A nanobody against a bacterial aldoketomutase

The starting design is a nanobody modelled against aldoketomutase from Pseudomonadota, with CDR2 making much of the contact. Nothing here was tested in an assay: the structures and all effects on binding are a model's predictions.

Target: MSIRIAHANYRIREVQPTVDFWRQLGLEVVGNLQIADGYCLLYLGASGDDQTTIELAYRETPGESYDFSPGAGHIALAVGNLDELVGKLESNGVPVSIAPFNPVPGNSLRVAFVIDPNGMKVELIEGTFPTPRDPLPDMLR

Starting nanobody: EVQLVESGGGLVQAGGSLRLSCVASGITDGFEAWAWYRQPPGNERDWVATILFGRIFYADSVKGRFTVSRDNAKNTLYLQMNSLEPEDTATYYCWDAPNQIWGQGTLVTVSS

Predicted complex (target, then binder):
């Protein structure tokens, strides 16, 4: 069983300045997911790495920004045996906020969420979750 | 305790559109993990779409025609159904992942 960091997620107000910050640290845009109503996920990874990413949540609405609350983000880990891990964590008193389930029934992707001692949400992902590659908005090109 | 109530179903002509709503009451915590399912008459319940922390997944049969959205202020999940086909006839249910609770369903009938 191996555990790998999949992504760190947080909400952002301004897209280009945030991307510019991460580019200075050596990350590049490696993916994008367009969600209904202009809500998007942007993925940043080190040179060519689309397996361990920073996942930025933002809105495309012009002139609008939304407040983010502290702790709105999460950290995701890729895990080998979700039910076994969640059962062990639960028996040790770790809160399970979403029990294991299949977001897409019939495929191998399974997820659960647990809460660390500080209230940080931790997503546990079993199976394949390829980084989405929707077309980039023009403003990021 | 979370309760889910779907609404917006009805009779619509093929090619038409409907918007379904699912209103949640009770504590839905802080996670955005909800789904739509449907049950065609005389058949098993089929998955339609899932929202998971901004990630949206659709069944192949509805991609491009159905859109899921959420209004957090109203604790409401929406399913916009466009270009409806007779095969979309079903009772539509919403499902809340944290509590694993189903709504009562709302019937959509698409006539040819």
């Amino acid at each position: 069983m191996s555990i790998r960091i999949a992504h760190a997620n947080y909400r952002i107000r301004e897209v280009q300045p945030t991307v510019d910050f991460w580019r200075q640290l050596g990350l590049e845009v490696v993916g994008n997911l367009q969600i209904a109503d202009g809500y998007c996920l942007l993925y940043l990874g080190a040179s060519g790495d689309d397996q361990t990413t920073i996942e930025l949540a933002y809105r495309e609405t012009p002139g609008e920004s939304y407040d983010f609350s502290p702790g709105a983000g999460h950290i995701a880990l890729a895990v080998g045996n979700l039910d076994e891990l969640v059962g062990k964590l639960e028996s040790n008193g770790v809160p399970v906020s979403i029990a294991p389930f299949n977001p897409v029934p019939g495929n191998s992707l399974r997820v659960a969420f647990v809460i660390d001692p500080n209230g940080m949400k931790v997503e546990l992902i079993e199976g394949t979750f390829p980084t989405p590659r929707d077309p980039l908005p023009d403003m990021l090109r | 305790e979370v309760q889910l109530v779907e609404s917006g179903g009805g009779l619509v002509q093929a090619g038409g559109s409907l918007r379904l709503s699912c209103v949640a009451s009770g504590i839905t915590d802080g996670f955005e993990a909800w789904a739509w399912y449907r049950q065609p008459p005389g058949n098993e319940r089929d998955w339609v779409a899932t929202i998971l922390f901004g990630r949206i997944f659709y069944a192949d049969s509805v991609k491009g025609r159905f859109t899921v959205s959420r209004d957090n202020a109203k604790n409401t999940l929406y399913l916009q159904m466009n270009s409806l086909e007779p095969e979309d006839t079903a009772t539509y249910y919403c499902w809340d992942a944290p509590n694993q609770i189903w709504g009562q369903g709302t019937l959509v009938t698409v006539s040819s």

Numbering is sequential along each chain and follows no antibody scheme. The nanobody's CDR2 lies across target strands that include H74, F113 and E123, and reaches the target loop running from S97 to P105. That loop also meets CDR1, CDR3 and the nanobody's framework residue W47. The interface is largely hydrophobic, with salt bridges from nanobody E32 to target R11 and from nanobody R55 to target E123. All mutations are in the nanobody, and each variant is compared with the parent sequence, the best design up to that point.

The first variant is F53L/G54D, in CDR2. F53 rests on target H74, I98 and F113, while G54 only grazes target L33, I35, Y39 and L41. The predicted effect is strongly positive, and this becomes the parent sequence. L53 sits against target H74, F113 and K121. D54 forms a salt bridge with target R11, which E32 gives up, touches target A57 and hydrogen-bonds through its backbone to target Y39. A carboxylate beside the arginine plausibly explains much of the gain, though this variant cannot separate the two mutations.

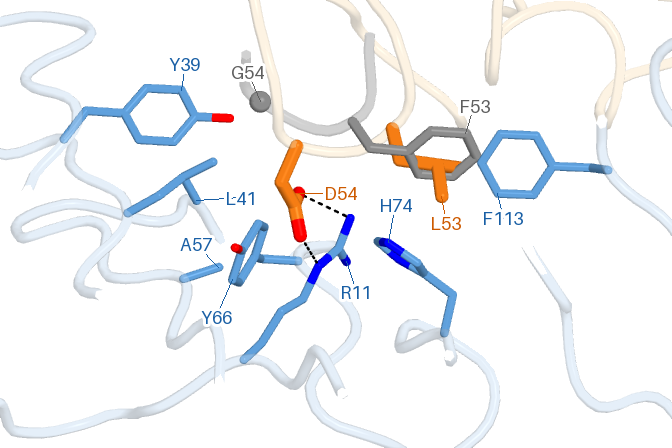
F53L/G54D near target R11, Y39, H74 and F113, with old side chains in gray, new ones in orange and target residues in blue. Each close-up shows one of several predicted models, with close polar atoms joined by dashes; a bond that most other predictions lack is treated as absent in the text.

In CDR3, Q100→Y replaces a glutamine that brushes target A99 and P100. The predicted effect is neutral, so the parent sequence stands. The tyrosine settles against target A99, but this contact appears too peripheral to matter.

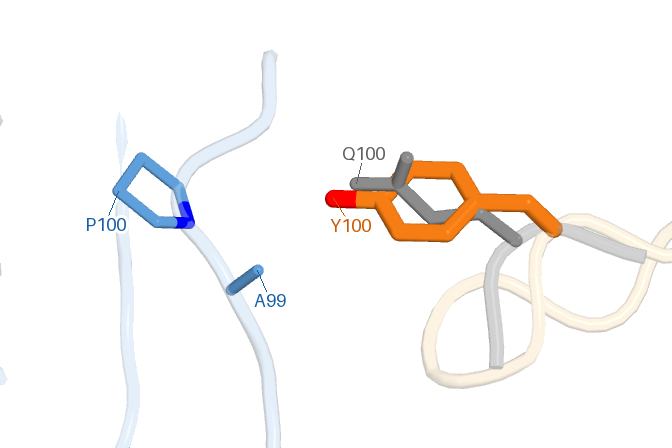
Q100→Y beside target A99 and P100.

T50I/L52E changes two CDR2 residues. T50 lies against target P103 and hydrogen-bonds to its backbone, and L52 contacts target F101, P103, V111 and F113. The predicted effect is strongly negative, and the model cannot place the nanobody reliably. Isoleucine has no hydroxyl for hydrogen bonding, and glutamate would bring a charge into a hydrophobic patch. Either could be responsible.

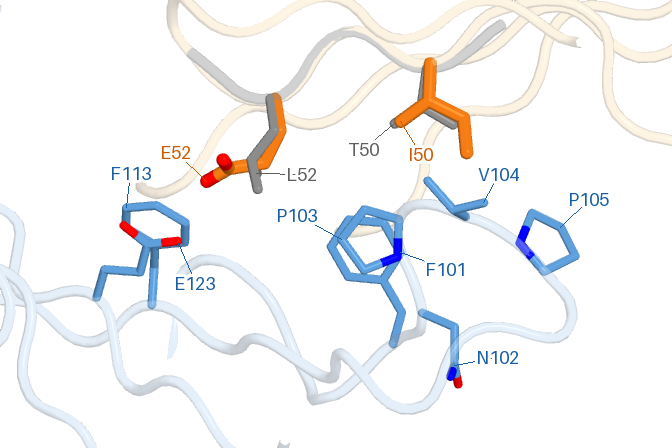
T50I/L52E laid onto the parent's pose, near target F101, P103 and F113.

A33E/T50G pairs a different mutation of T50 with one in CDR1, where A33 sits against target I98 and F101. Again the predicted effect is strongly negative, with no dependable binding arrangement. Glutamate is probably ill suited to those nonpolar neighbours, and glycine removes the side chain that met target P103, but their shares of the loss are unknown.

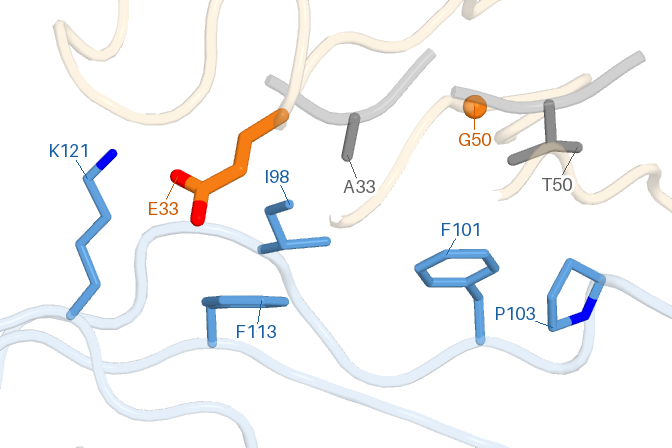
A33E/T50G with target I98, F101 and P103.

L52→F exchanges the leucine in the hydrophobic patch around target F101 and F113 for an aromatic residue. This has a negative predicted effect. F52 still reaches target F101, V111 and F113 but loses P103, while nanobody R55 gains a salt bridge to target E55. Hydrophobicity alone seems insufficient here, and the rigid ring may fit less well than a branched chain.

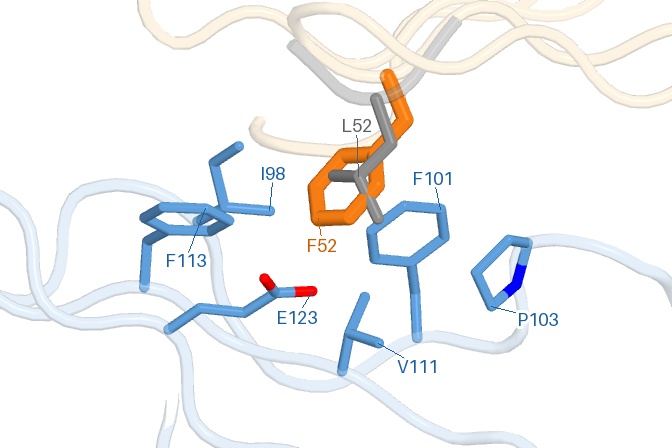
L52→F among target F101, P103, V111 and F113.

D54→N turns the aspartate that pairs with target R11 into an amide of nearly the same shape. The predicted effect is strongly negative. N54 keeps the backbone hydrogen bond to target Y39 and forms another to target N9, but the salt bridge is gone, as is the contact of nanobody R55 with target F129. Since size hardly changes, the missing charge is the likeliest cause.

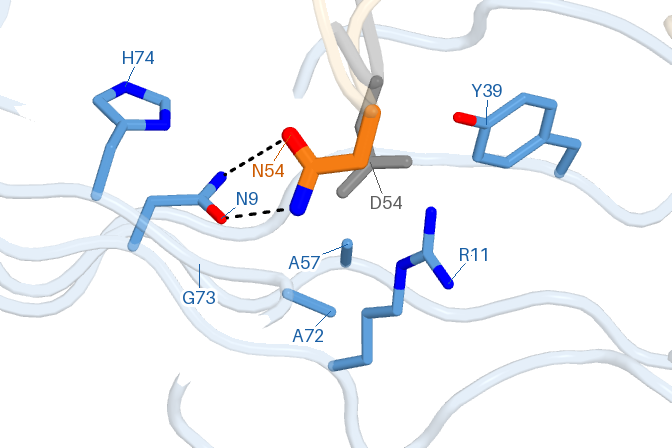
D54→N near target N9, R11 and Y39.

T50Y/L52F puts aromatic rings at both CDR2 positions that touch target P103. Here the predicted effect is strongly negative, and no trustworthy pose emerges. L52→F alone was less damaging, so tyrosine at position 50 adds harm of its own, at least in this combination. It may be too bulky for the space the threonine fills against the loop.

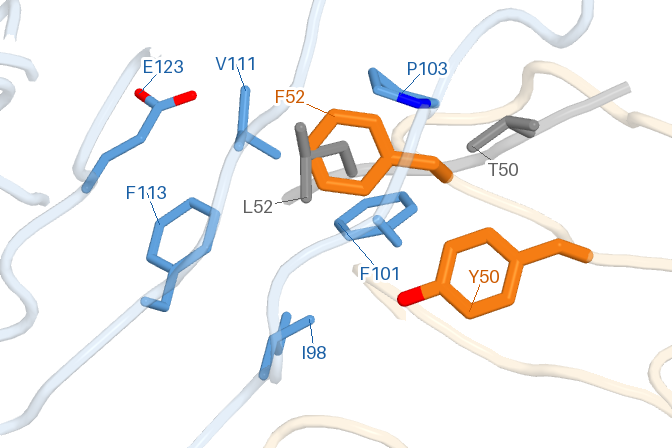
T50Y/L52F with target F101, P103, V111 and F113.

A97P/Q100L alters CDR3, where A97 contacts target F101 and Q100 skims target A99 and P100. The predicted effect is negligible, and neither mutation is kept. P97 preserves the contact with target F101, and L100 makes no lasting contact. Elsewhere, gains and losses may cancel: nanobody D54 adds a hydrogen bond to target Y66, for example, while nanobody W95 leaves target F101.

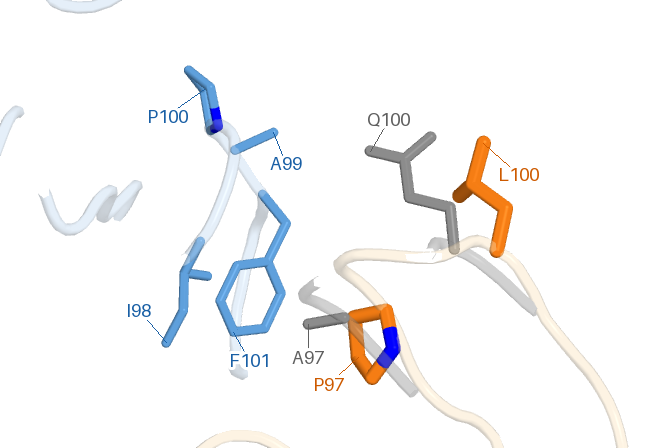
A97P/Q100L beside target I98, A99, P100 and F101.

L53F/D54E restores the original phenylalanine in place of the leucine on target H74, F113 and K121, and lengthens the acid that pairs with target R11. The predicted effect is negative. E54 retains the salt bridge and adds a second hydrogen bond to target Y39 and a contact with target L41. F53 does not reach target H74, and nanobody A33 loses target F101. The longer acid, the larger ring or both may disturb the fit.

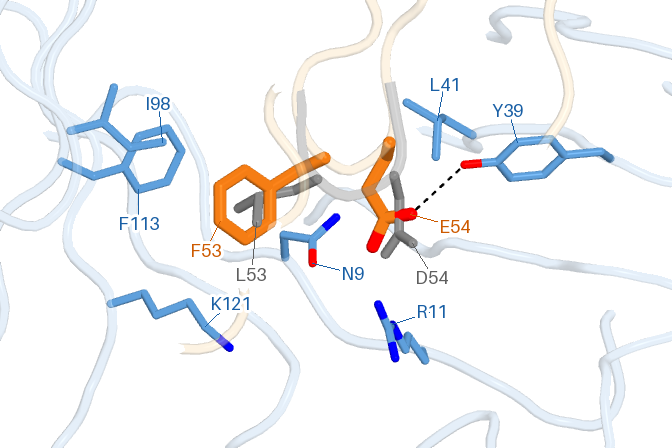
L53F/D54E near target R11, Y39, L41, F113 and K121.

L53F/D54A makes the same mutation at position 53 and trims the partner of target R11 to a methyl group. This time the predicted effect is strongly negative. A54 keeps the backbone hydrogen bond to target Y39 and touches target L41, but cannot form a salt bridge. This variant differs from the previous one only at position 54, so its larger loss supports the need for an acid there.

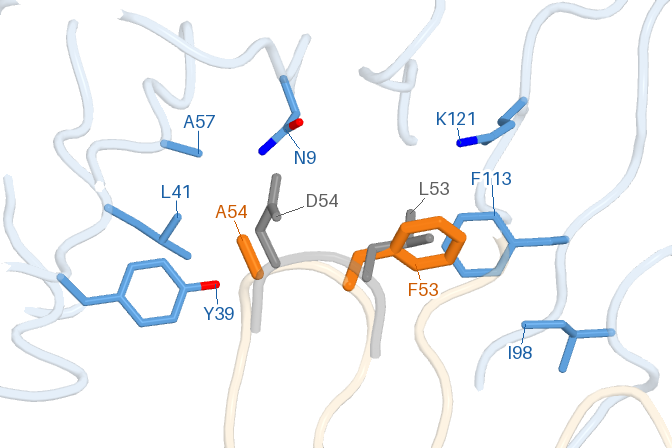
L53F/D54A near target Y39, L41, F113 and K121.

D54G/R55H changes the two adjacent charged residues of CDR2. D54 pairs with target R11, while R55 pairs with target E123 and lies along target L41 and F129. The predicted effect is strongly negative, leaving the nanobody's position uncertain. Glycine has no charge, and histidine is shorter than arginine and mostly neutral, so both salt bridges are probably lost. Removing the aspartate's charge was already very costly on its own, so the part played by R55→H is unclear.

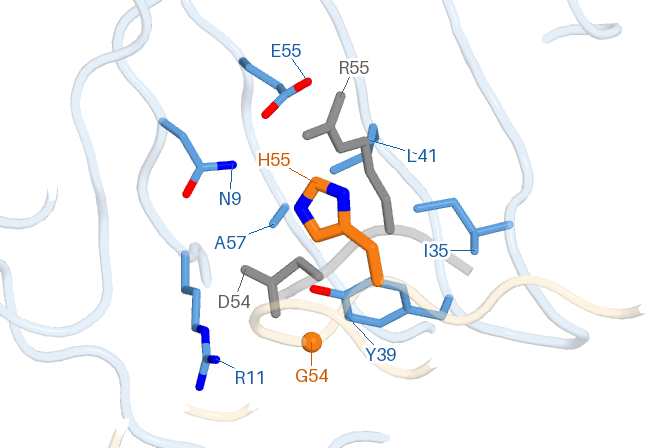
D54G/R55H with target R11, Y39, L41 and E55.

A33→W places the largest side chain where CDR1 meets target I98 and F101. Its predicted effect is strongly negative. W33 touches the same two residues, but nanobody W95 loses target F101, and the nanobody's framework R70 comes close to the like charge of target R59. The indole may act as a wedge that shifts the nanobody.

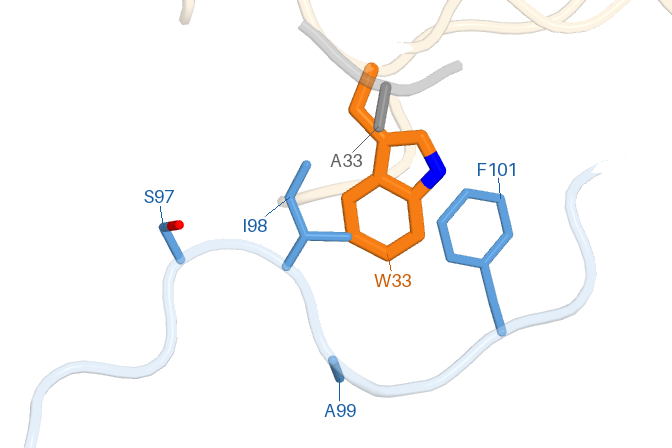
A33→W beside target S97, I98, A99 and F101.

W34M/F57Y combines a CDR1 residue that has no regular target contact with a CDR2 residue resting on target P103, V104 and F129. The predicted effect is positive, and both mutations enter the parent sequence. M34 also stays clear of the target, and Y57 keeps target P103 and V104 but not F129. Nanobody R55 gains a salt bridge to target E55 and nanobody I56 meets target Y39, while nanobody A33 and L52 lose target F101 and V111, respectively. These mixed changes do not clearly explain the gain or assign it to either mutation.

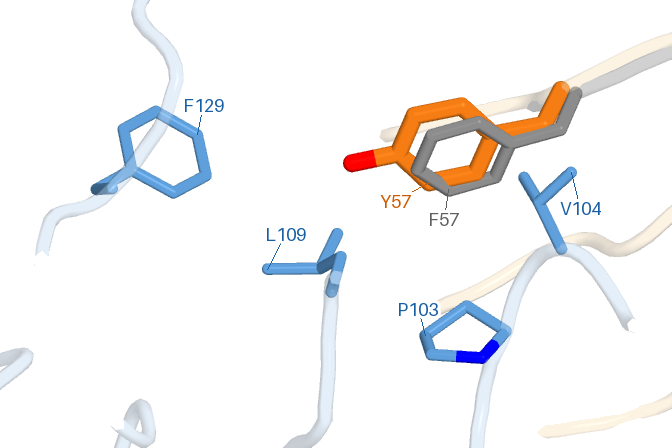
F57→Y near target P103, V104, L109 and F129.

G30Q/A33M lies within CDR1, where G30 makes no consistent contact and A33 now touches only target I98. The model predicts a negative effect. Q30 remains away from the target, and M33 extends to target F113, while the nanobody's framework Y37 loses target P105. As with tryptophan, extra bulk at position 33 may be unwelcome, although losing the flexibility of G30 could also contribute.

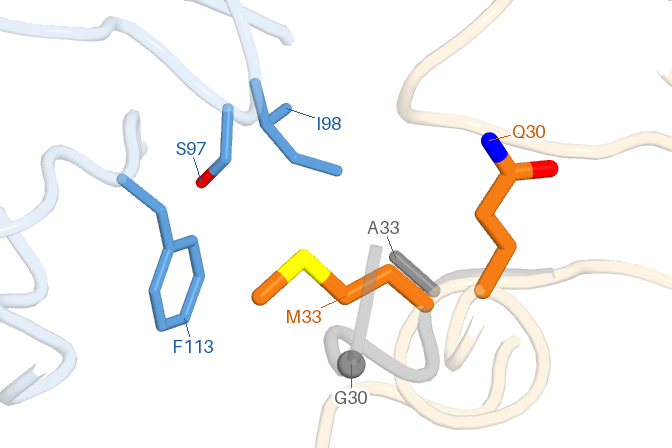
G30Q/A33M with target S97, I98 and F113.

W95→V shrinks a CDR3 residue that leans on target F101. The predicted effect is positive, and the valine is carried into the parent sequence. V95 has no persistent target contact, but nanobody D29, A33 and P98 gain contacts with target S97, F101 and A99, respectively. A few others lapse, including that of nanobody L52 with target P103. Removing the large ring may let CDR1 and CDR3 settle more closely onto the target loop.

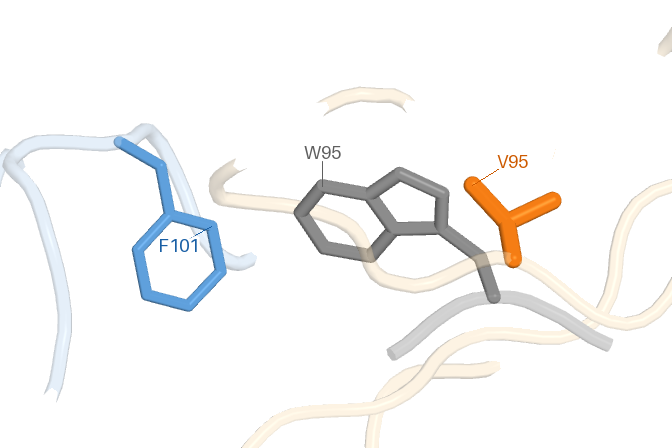
W95→V beside target F101.

L52→A shortens the CDR2 leucine, which in the current parent contacts target F101 and F113. The predicted effect is negative. A52 scarcely reaches target F101, and new contacts elsewhere, such as nanobody T50 with that same residue, do not compensate. Alanine probably leaves the patch underfilled. Together with the phenylalanine result, this suggests a preference for a side chain of leucine's size and shape.

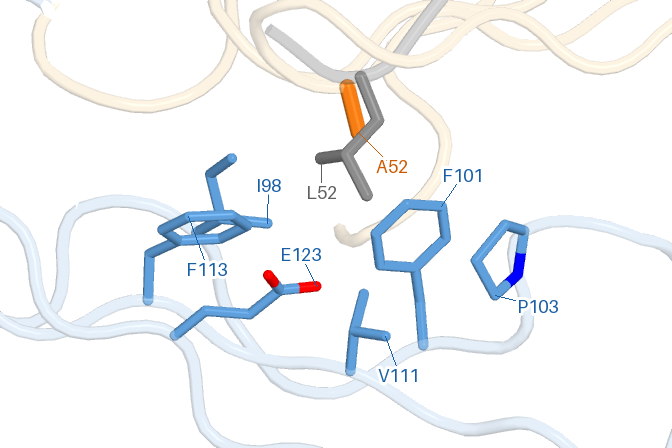
L52→A among target F101, P103, V111 and F113.

D54→N is now made in the parent carrying M34, Y57 and V95, where the aspartate still pairs with target R11. The predicted effect is strongly negative, as before. N54 hydrogen-bonds to target N9 and touches target A57, but loses both the salt bridge and the backbone hydrogen bond to target Y39. The same result in two backgrounds strengthens the inference that the charge matters.

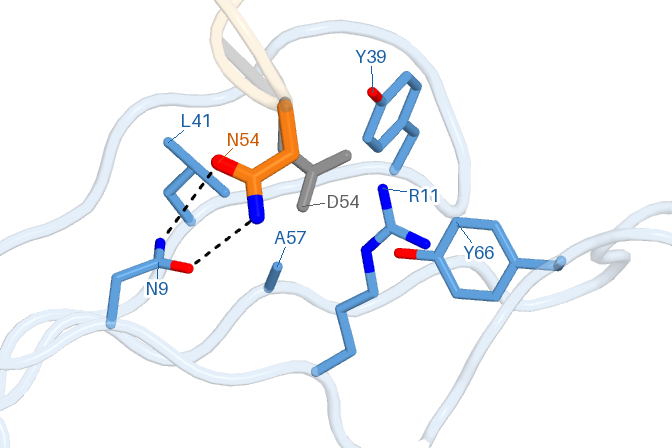
D54→N near target N9, R11, Y39 and A57.

The best design overall is F53L/G54D/W34M/F57Y/W95V. It is predicted to bind far better than the starting nanobody, and its interface is modelled with confidence.

Final nanobody: EVQLVESGGGLVQAGGSLRLSCVASGITDGFEAMAWYRQPPGNERDWVATILLDRIYYADSVKGRFTVSRDNAKNTLYLQMNSLEPEDTATYYCVDAPNQIWGQGTLVTVSS

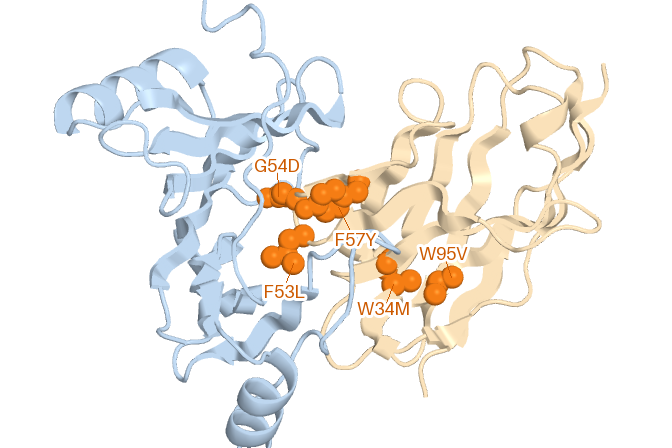
The final complex, with the target in pale blue, the nanobody in pale orange and the side chains that differ from the start as orange spheres.

The predictions favor a binder that meets this target with a well-placed acid and closely fitted hydrophobic side chains. The clearest preference is for a negative charge at nanobody position 54, facing target R11, with aspartate in all the best-performing variants. Next to it, nanobody R55 pairs with target E55 and E123, though it was never changed alone. Leucine at position 52 suits target F101 and F113, and the best design has a second leucine at 53 against target H74, F113 and K121.

Along the target loop, the predictions favor modest side chains: alanine at nanobody position 33 against target I98 and F101, threonine at 50 against the backbone of target P103, and valine over tryptophan at 95. Nanobody W47 and Y57 supply aromatic surfaces for the stretch from target P103 to P105, while nanobody position 100 appears tolerant. The changes to avoid are a neutral residue at 54, bulk at 33 or 50, and a ring or a very short side chain at 52. Acids at 33 or 52 also look unfavorable, although each was tried only alongside a mutation of T50.